Mutational analysis of a minibinder against a SLAP domain-containing protein

The target is a SLAP domain-containing protein from Bacillaceae.

Target sequence: MQKLQFEASWEQAIAIKDRELITDIFQNSKVGDGQSIRLEPIWEAMNYKGEILITVLIHNFTDTELTFQNQKLTYIEKESIIAEHIFTVPKLIIKPISSTPWTFIFPIESLIRKEICGNGQLEMETKHL

Starting binder sequence: MDYQIEVEENGFKLEIWLFPNPEEGGQNIAIYLFNKEDNTVVSQIGEYPKKEVKSKKQLKELMLKGLKEVIKENPKYKKELEELYEKLKKL

Predicted starting complex, target first:
Amino acid sequence: MQKLQFEASWEQAIAIKDRELITDIFQNSKVGDGQSIRLEPIWEAMNYKGEILITVLIHNFTDTELTFQNQKLTYIEKESIIAEHIFTVPKLIIKPISSTPWTFIFPIESLIRKEICGNGQLEMETKHL
Amino acid sequence: MDYQIEVEENGFKLEIWLFPNPEEGGQNIAIYLFNKEDNTVVSQIGEYPKKEVKSKKQLKELMLKGLKEVIKENPKYKKELEELYEKLKKL
Repeated sequence: MQKLQFEASWEQAIAIKDRELITDIFQNSKVGDGQSIRLEPIWEAMNYKGEILITVLIHNFTDTELTFQNQKLTYIEKESIIAEHIFTVPKLIIKPISSTPWTFIFPIESLIRKEICGNGQLEMETKHL
Repeated sequence: MDYQIEVEENGFKLEIWLFPNPEEGGQNIAIYLFNKEDNTVVSQIGEYPKKEVKSKKQLKELMLKGLKEVIKENPKYKKELEELYEKLKKL
């Protein structure tokens, strides 16, 4: 049974209101079309430095741990690539059959477009091997 | 308005986030307390249409007020956040 699990720092720091929002998103999430991994949108924003902050609920539907090492992520709005960047996040480990929120910060040099309109999707590059 | 206020202390960062409004266009500004070391969203202090924030002084006052409330609600990090508050106050 899929389980909502917060990374340790998130567990210690997250405000009650944001925890309630993420819990609601998790409870309304559909286990769908044979996907192994899904990055469900929570929100997207920019800071005044021009970085794009993409917060997702990471669903691991598999029986193995999911980690992020040299993992390319691409943020897309209406089939336009907005930003893409290679992430290594050693502390982020998504347990089997678990969902975990995380914020990916796309640095300015990774931007292909400078503005976001919302309703985008974060995609993982499928690795060979 | 292109007001930039951000302050960082003890790994906590108080900054302005711009959220798009897909239905009406434009942006809302949100004042966020964020732990940049762990990418943890700690708290959204307030959110306003970008066009309703008229000055940097107004923005700073909103940030100070909101951070004080977060400090009251988060005793675990009280000292760290009070240092952030004092740093913001000096800007």

All structures here are modeled, and every effect on binding is a prediction drawn from them, not a measurement.

The first candidate carries N39→L. Binder N39, in the fourth strand, touches target W102 and hydrogen bonds with the backbone of target T103 and, through its own backbone, with target W10. Predicted affinity is lower than for the parent sequence, which is retained. The model cannot place the mutant reliably, so its contacts are unknown, although leucine lacks the amide needed for a side-chain hydrogen bond.

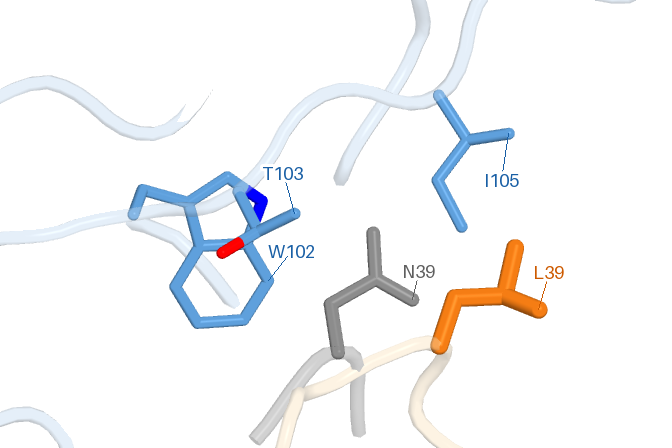
N39→L near target W102, T103 and I105, with the old side chain gray, the new one orange and target residues blue. Only one of the repeated predictions is pictured each time, with dashes for its possible hydrogen bonds; the text goes by what most predictions agree on, which may be fewer bonds.

Q4→Y alters a binder loop residue that rests against target Y48. In silico, it looks like a downgrade and is dropped. The binding pose is uncertain, so crowding by the large ring is only a possible explanation.

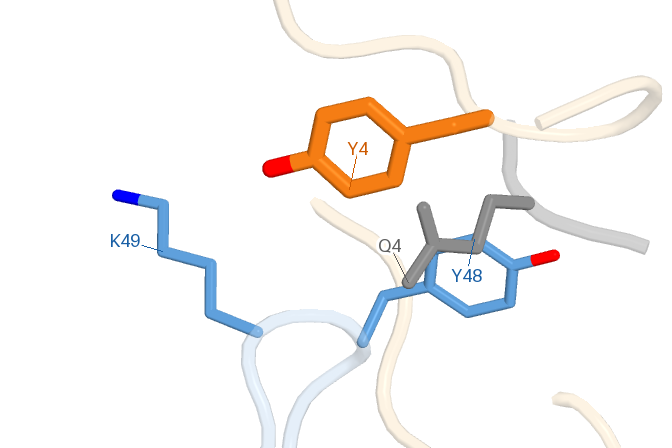
Q4→Y with target Y48 and K49.

Q4→H puts a smaller ring at the same position beside target Y48. It seems to make little difference to predicted binding, and Q4 stays. Histidine keeps the contact, and binder S43 gains a hydrogen bond to target D18. A moderately sized polar residue appears sufficient here.

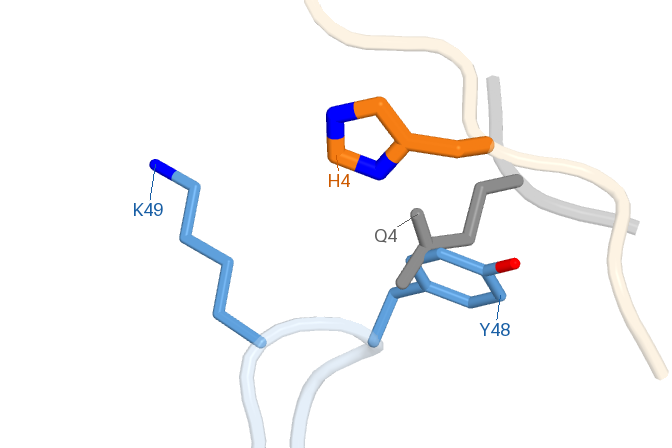
Q4→H with target Y48 and K49.

F19→E replaces a ring in the binder's second strand that lies against target W43, E44 and A45. Predicted binding moves sharply upward, and this candidate becomes the parent sequence. The glutamate only grazes those residues, but binder P20 now meets target E44, binder Q44 meets target W43, and binder S43 hydrogen bonds to target D18. Since glutamate contributes little directly, removing the bulky ring may let the surrounding strands seat better.

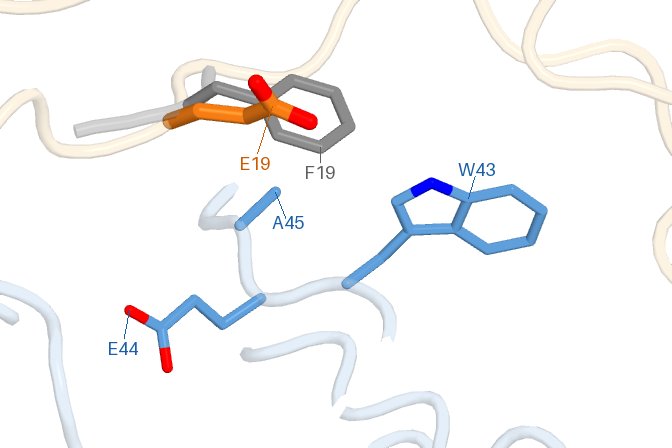
F19→E with target W43, E44 and A45.

E73→N shortens and neutralizes a binder helix residue that touches target I16. The variant has much lower predicted affinity and is discarded. Asparagine still touches I16, so the contacts do not explain the drop; glutamate's reach or charge may matter.

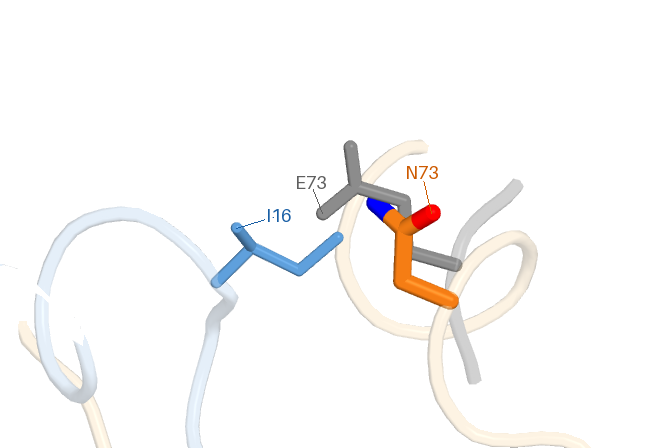
E73→N with target I16.

Q44→E adds a charge in the binder's fourth strand, where Q44 touches target W43 and makes backbone hydrogen bonds to target K17 and D18. Checked computationally, it looks like a wash and is not adopted. These contacts all persist, while binder F12, Y32 and N35 gain contacts with target A13, A45 and S9, respectively. Bonds made by the backbone plausibly tolerate a change of side chain.

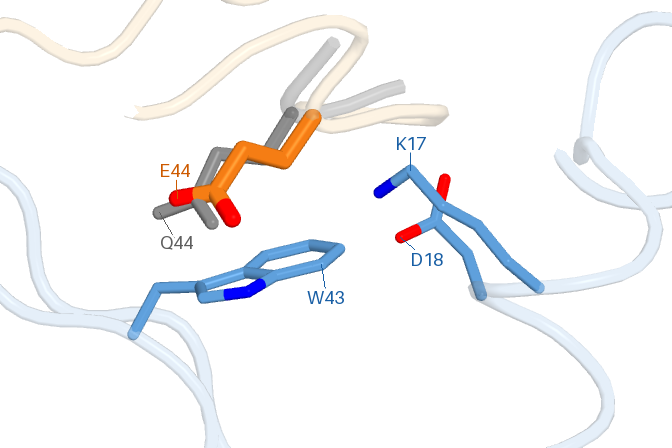
Q44→E with target K17, D18 and W43.

Y32→R replaces a ring in the binder's third strand that sits against target W43 and L53. It seems to hurt modeled binding severely, and Y32 stays. Arginine keeps W43 but loses L53, binder W17 loses target E51 and I52, and binder Q44 loses its bond to target K17. A flexible, charged chain is probably a poor substitute for a ring on this hydrophobic surface.

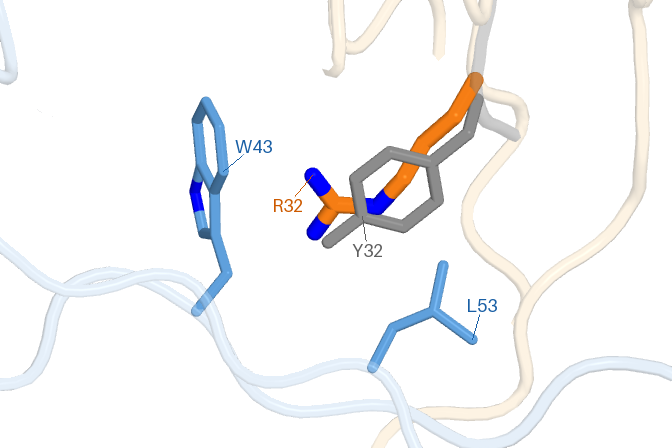
Y32→R with target W43 and L53.

P22→G removes a binder loop proline that touches target N119. The predicted direction is downward, and the mutation is rejected. Glycine makes no stable contact, and binder P20 loses target E44, suggesting that proline both supplies surface and steadies the loop.

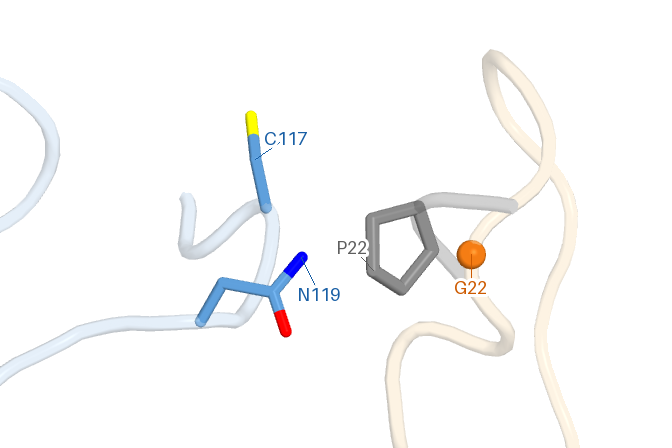
P22→G with target C117 and N119.

Q44→N shortens the binder residue that touches target W43 and bonds through its backbone to target K17 and D18. Predicted affinity is higher, and the mutation enters the parent sequence. Asparagine keeps these contacts. Binder F12 gains target Q12 and A13, binder Y32 trades target W43 for A45, and binder V42 loses target A13. The shorter chain may allow a small repacking, but similar gains accompany the neutral Q44→E, so the cause is unclear.

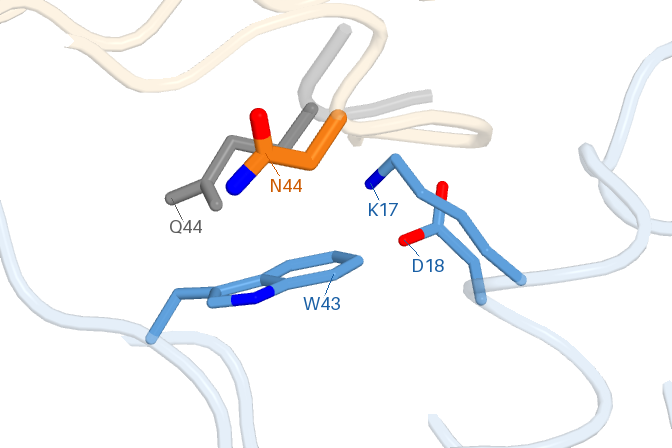
Q44→N with target K17, D18 and W43.

N35→T changes a residue in the binder's third strand that touches target S9 and hydrogen bonds to target Q12. In silico, this is a step down, and it is not kept. Threonine loses both contacts and only brushes target A13, while binder S43 loses its bond to the backbone of target A15. Binder Y77 picks up a bond to Q12, apparently without compensating. The short, branched side chain probably cannot reach where the amide does.

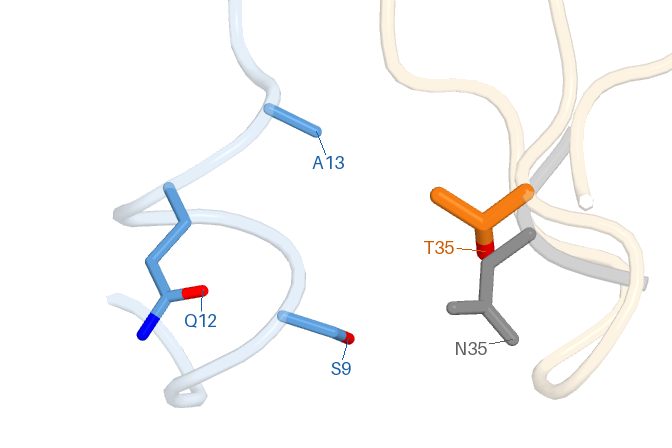
N35→T with target S9, Q12 and A13.

Y77→K replaces a binder loop residue lying against target Q12. It seems to help predicted binding and is carried forward. Lysine still touches Q12, while binder F12 and N35 lose their contacts with it and binder V70 loses target A13. No new contact accounts for the gain, though a flexible polar chain may suit this spot better than a ring.

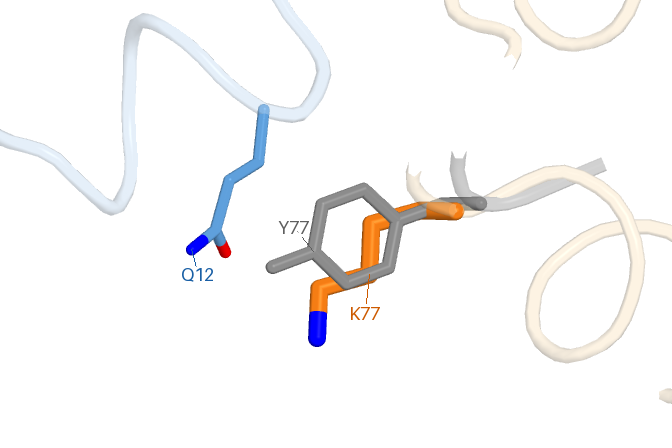
Y77→K with target Q12.

P20→F enlarges a residue in the binder's second strand that nestles against target E44, I116, C117 and G118. Computed binding shifts downward, so P20 remains. Phenylalanine keeps I116 and C117 and reaches target M46, but loses E44 and G118. The site likely fits the compact proline better.

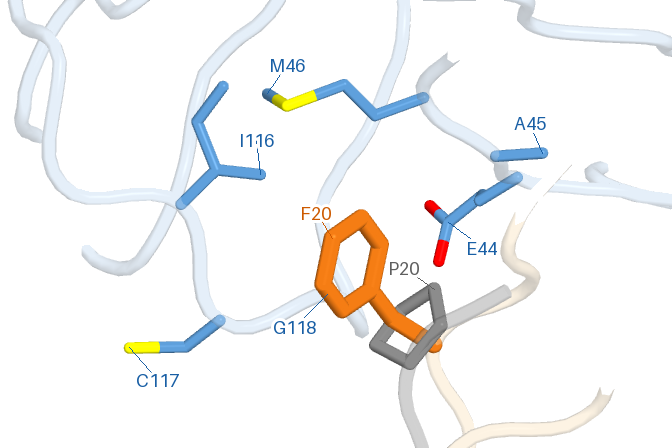
P20→F with target E44, A45, M46, I116, C117 and G118.

F12→W enlarges a ring in the binder's second strand that touches target A13. Predicted affinity is similar to that of the parent sequence, which is unchanged. Tryptophan reaches target Q12 as well as A13, so there appears to be room for a larger ring but no reward for it.

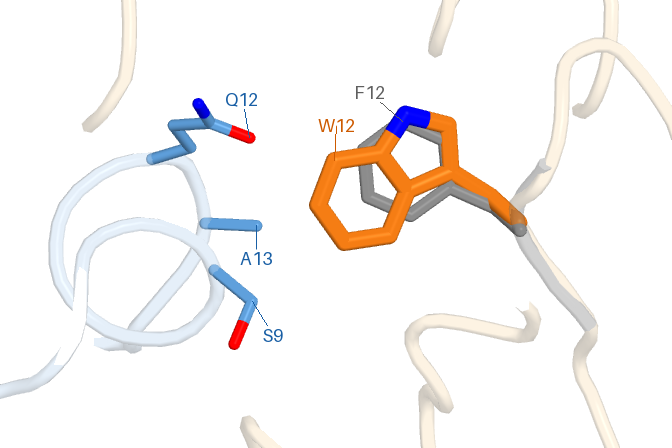
F12→W with target S9, Q12 and A13.

Y32→D places a short acidic residue where the binder's tyrosine now covers target A45 and L53. In the model it is a major downgrade and is discarded. Aspartate scarcely reaches L53, and binder T40 loses its hydrogen bonds to target W10 and T103. Binder D38 also approaches the like-charged target E7, and a new salt bridge from binder E6 to target K49 does not rescue the design. Losing the ring probably unsettles the wider interface.

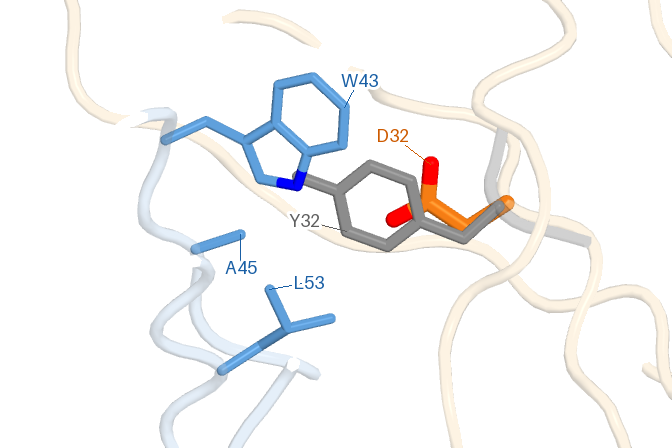
Y32→D with target W43, A45 and L53.

V42→M lengthens a residue in the binder's fourth strand that fits against target S9, W10 and A13. It appears to weaken predicted binding greatly, and V42 is retained. Methionine keeps only A13, while binder F12, N35 and T40 lose contacts with target A13, S9 and W10, respectively. The longer chain may push the binder away from this target helix.

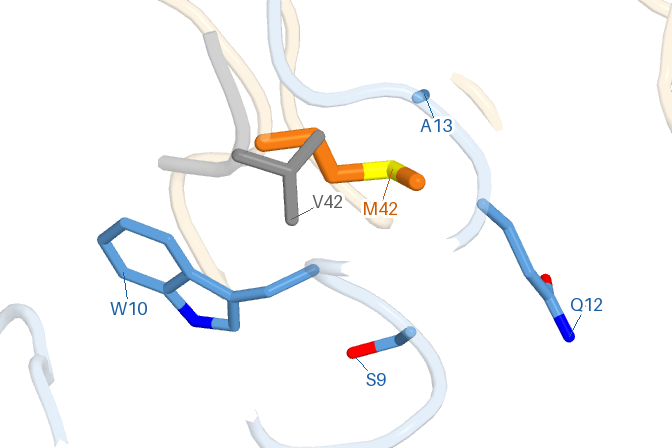
V42→M with target S9, W10, Q12 and A13.

E73→T returns to the binder glutamate, which in the current parent sequence touches target I16 and hydrogen bonds to its backbone. The predicted trend is downward, and E73 stays. Threonine keeps the contact but loses the bond. Together with E73→N, this suggests that short, neutral side chains cannot replace glutamate here.

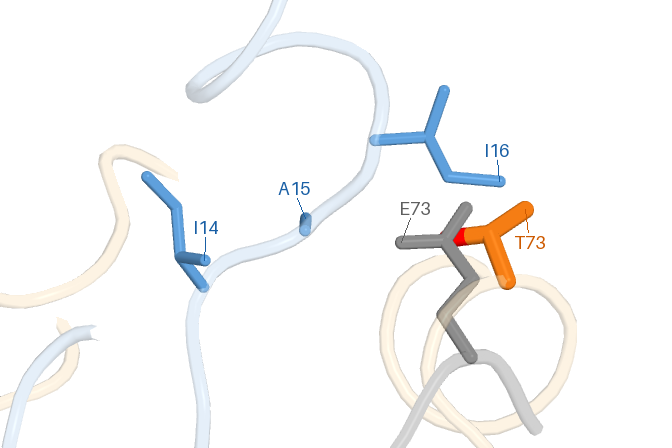
E73→T with target I14, A15 and I16.

N44→Q restores the original binder residue where asparagine touches target W43 and bonds to target K17 and D18. Predicted affinity is about the same, and N44 is kept. Glutamine preserves these contacts, binder Y32 shifts from target A45 back to W43, and binder F34 gains target I105. The earlier advantage of asparagine therefore looks uncertain or dependent on the surrounding sequence.

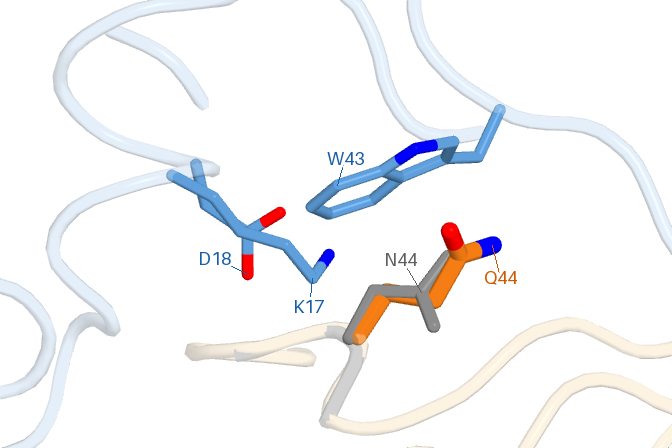
N44→Q with target K17, D18 and W43.

Y32→I substitutes a branched hydrophobic residue for the binder ring on target A45 and L53. In silico, it is a large step down and is rejected. Isoleucine touches only target W43, and binder F12, N35 and D38 lose target A13, S9 and W102, respectively. Hydrophobicity alone seems insufficient: arginine, aspartate and isoleucine all lose firm contact with L53, pointing to the ring's shape and reach.

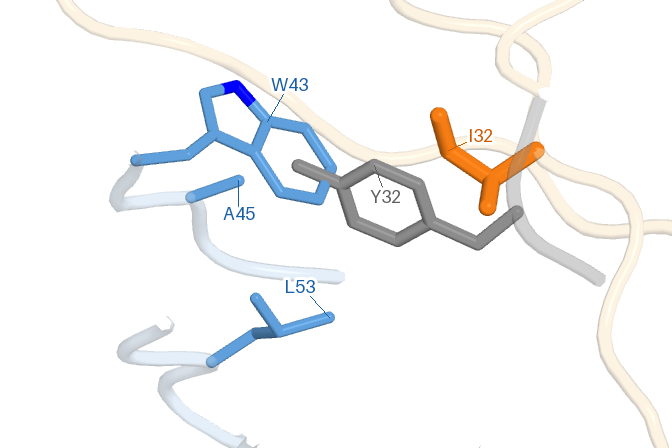
Y32→I with target W43, A45 and L53.

I16→L changes a residue in the binder's second strand that has only marginal contact with target N47. It seems not to matter for predicted binding and is not adopted. Leucine is equally peripheral, as expected of a conservative swap, although binder Y32 regains target W43.

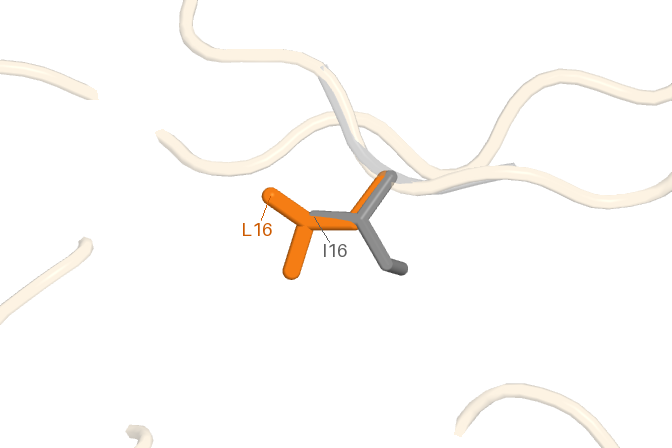
I16→L, with no target residue close enough to be drawn.

The best design combines F19→E, Q44→N and Y77→K. It has a confidently modeled interface and is predicted to bind far better than the starting binder, with F19→E giving the largest step.

Final binder sequence: MDYQIEVEENGFKLEIWLEPNPEEGGQNIAIYLFNKEDNTVVSNIGEYPKKEVKSKKQLKELMLKGLKEVIKENPKKKKELEELYEKLKKL

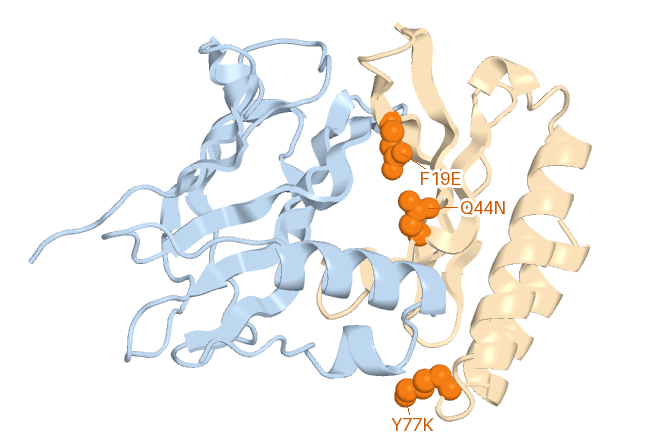
The final complex, with the target pale blue, the binder pale orange and side chains that differ from the start as orange spheres.

The predictions favor a binder that covers the target's hydrophobic strand surface with aromatic rings: Y32 on target A45 and L53, supported by binder W17 and F34, which are not varied here. Alongside, binder L18 forms a backbone hydrogen bond with target M46. Compact residues are preferred nearby, with binder V42 against target S9, W10 and A13, P20 against target E44 and I116 to G118, and P22 against target N119.

Polar contacts complete the modeled interface. Binder T40 bonds to target W10 and T103, S43 and N44 engage target A15, K17 and D18, and E37 and D38 form salt bridges with target K91. The predictions also favor glutamate at binder position 73 beside target I16, asparagine at 35, glutamate over phenylalanine at 19 and lysine over tyrosine at 77. Binder positions 12, 16 and 44 tolerate similar residues. Changes to avoid are loss of the ring at 32, extra bulk at 20 or 42, short neutral residues at 73, glycine at 22 and, on less certain structural evidence, tyrosine at 4 or leucine at 39.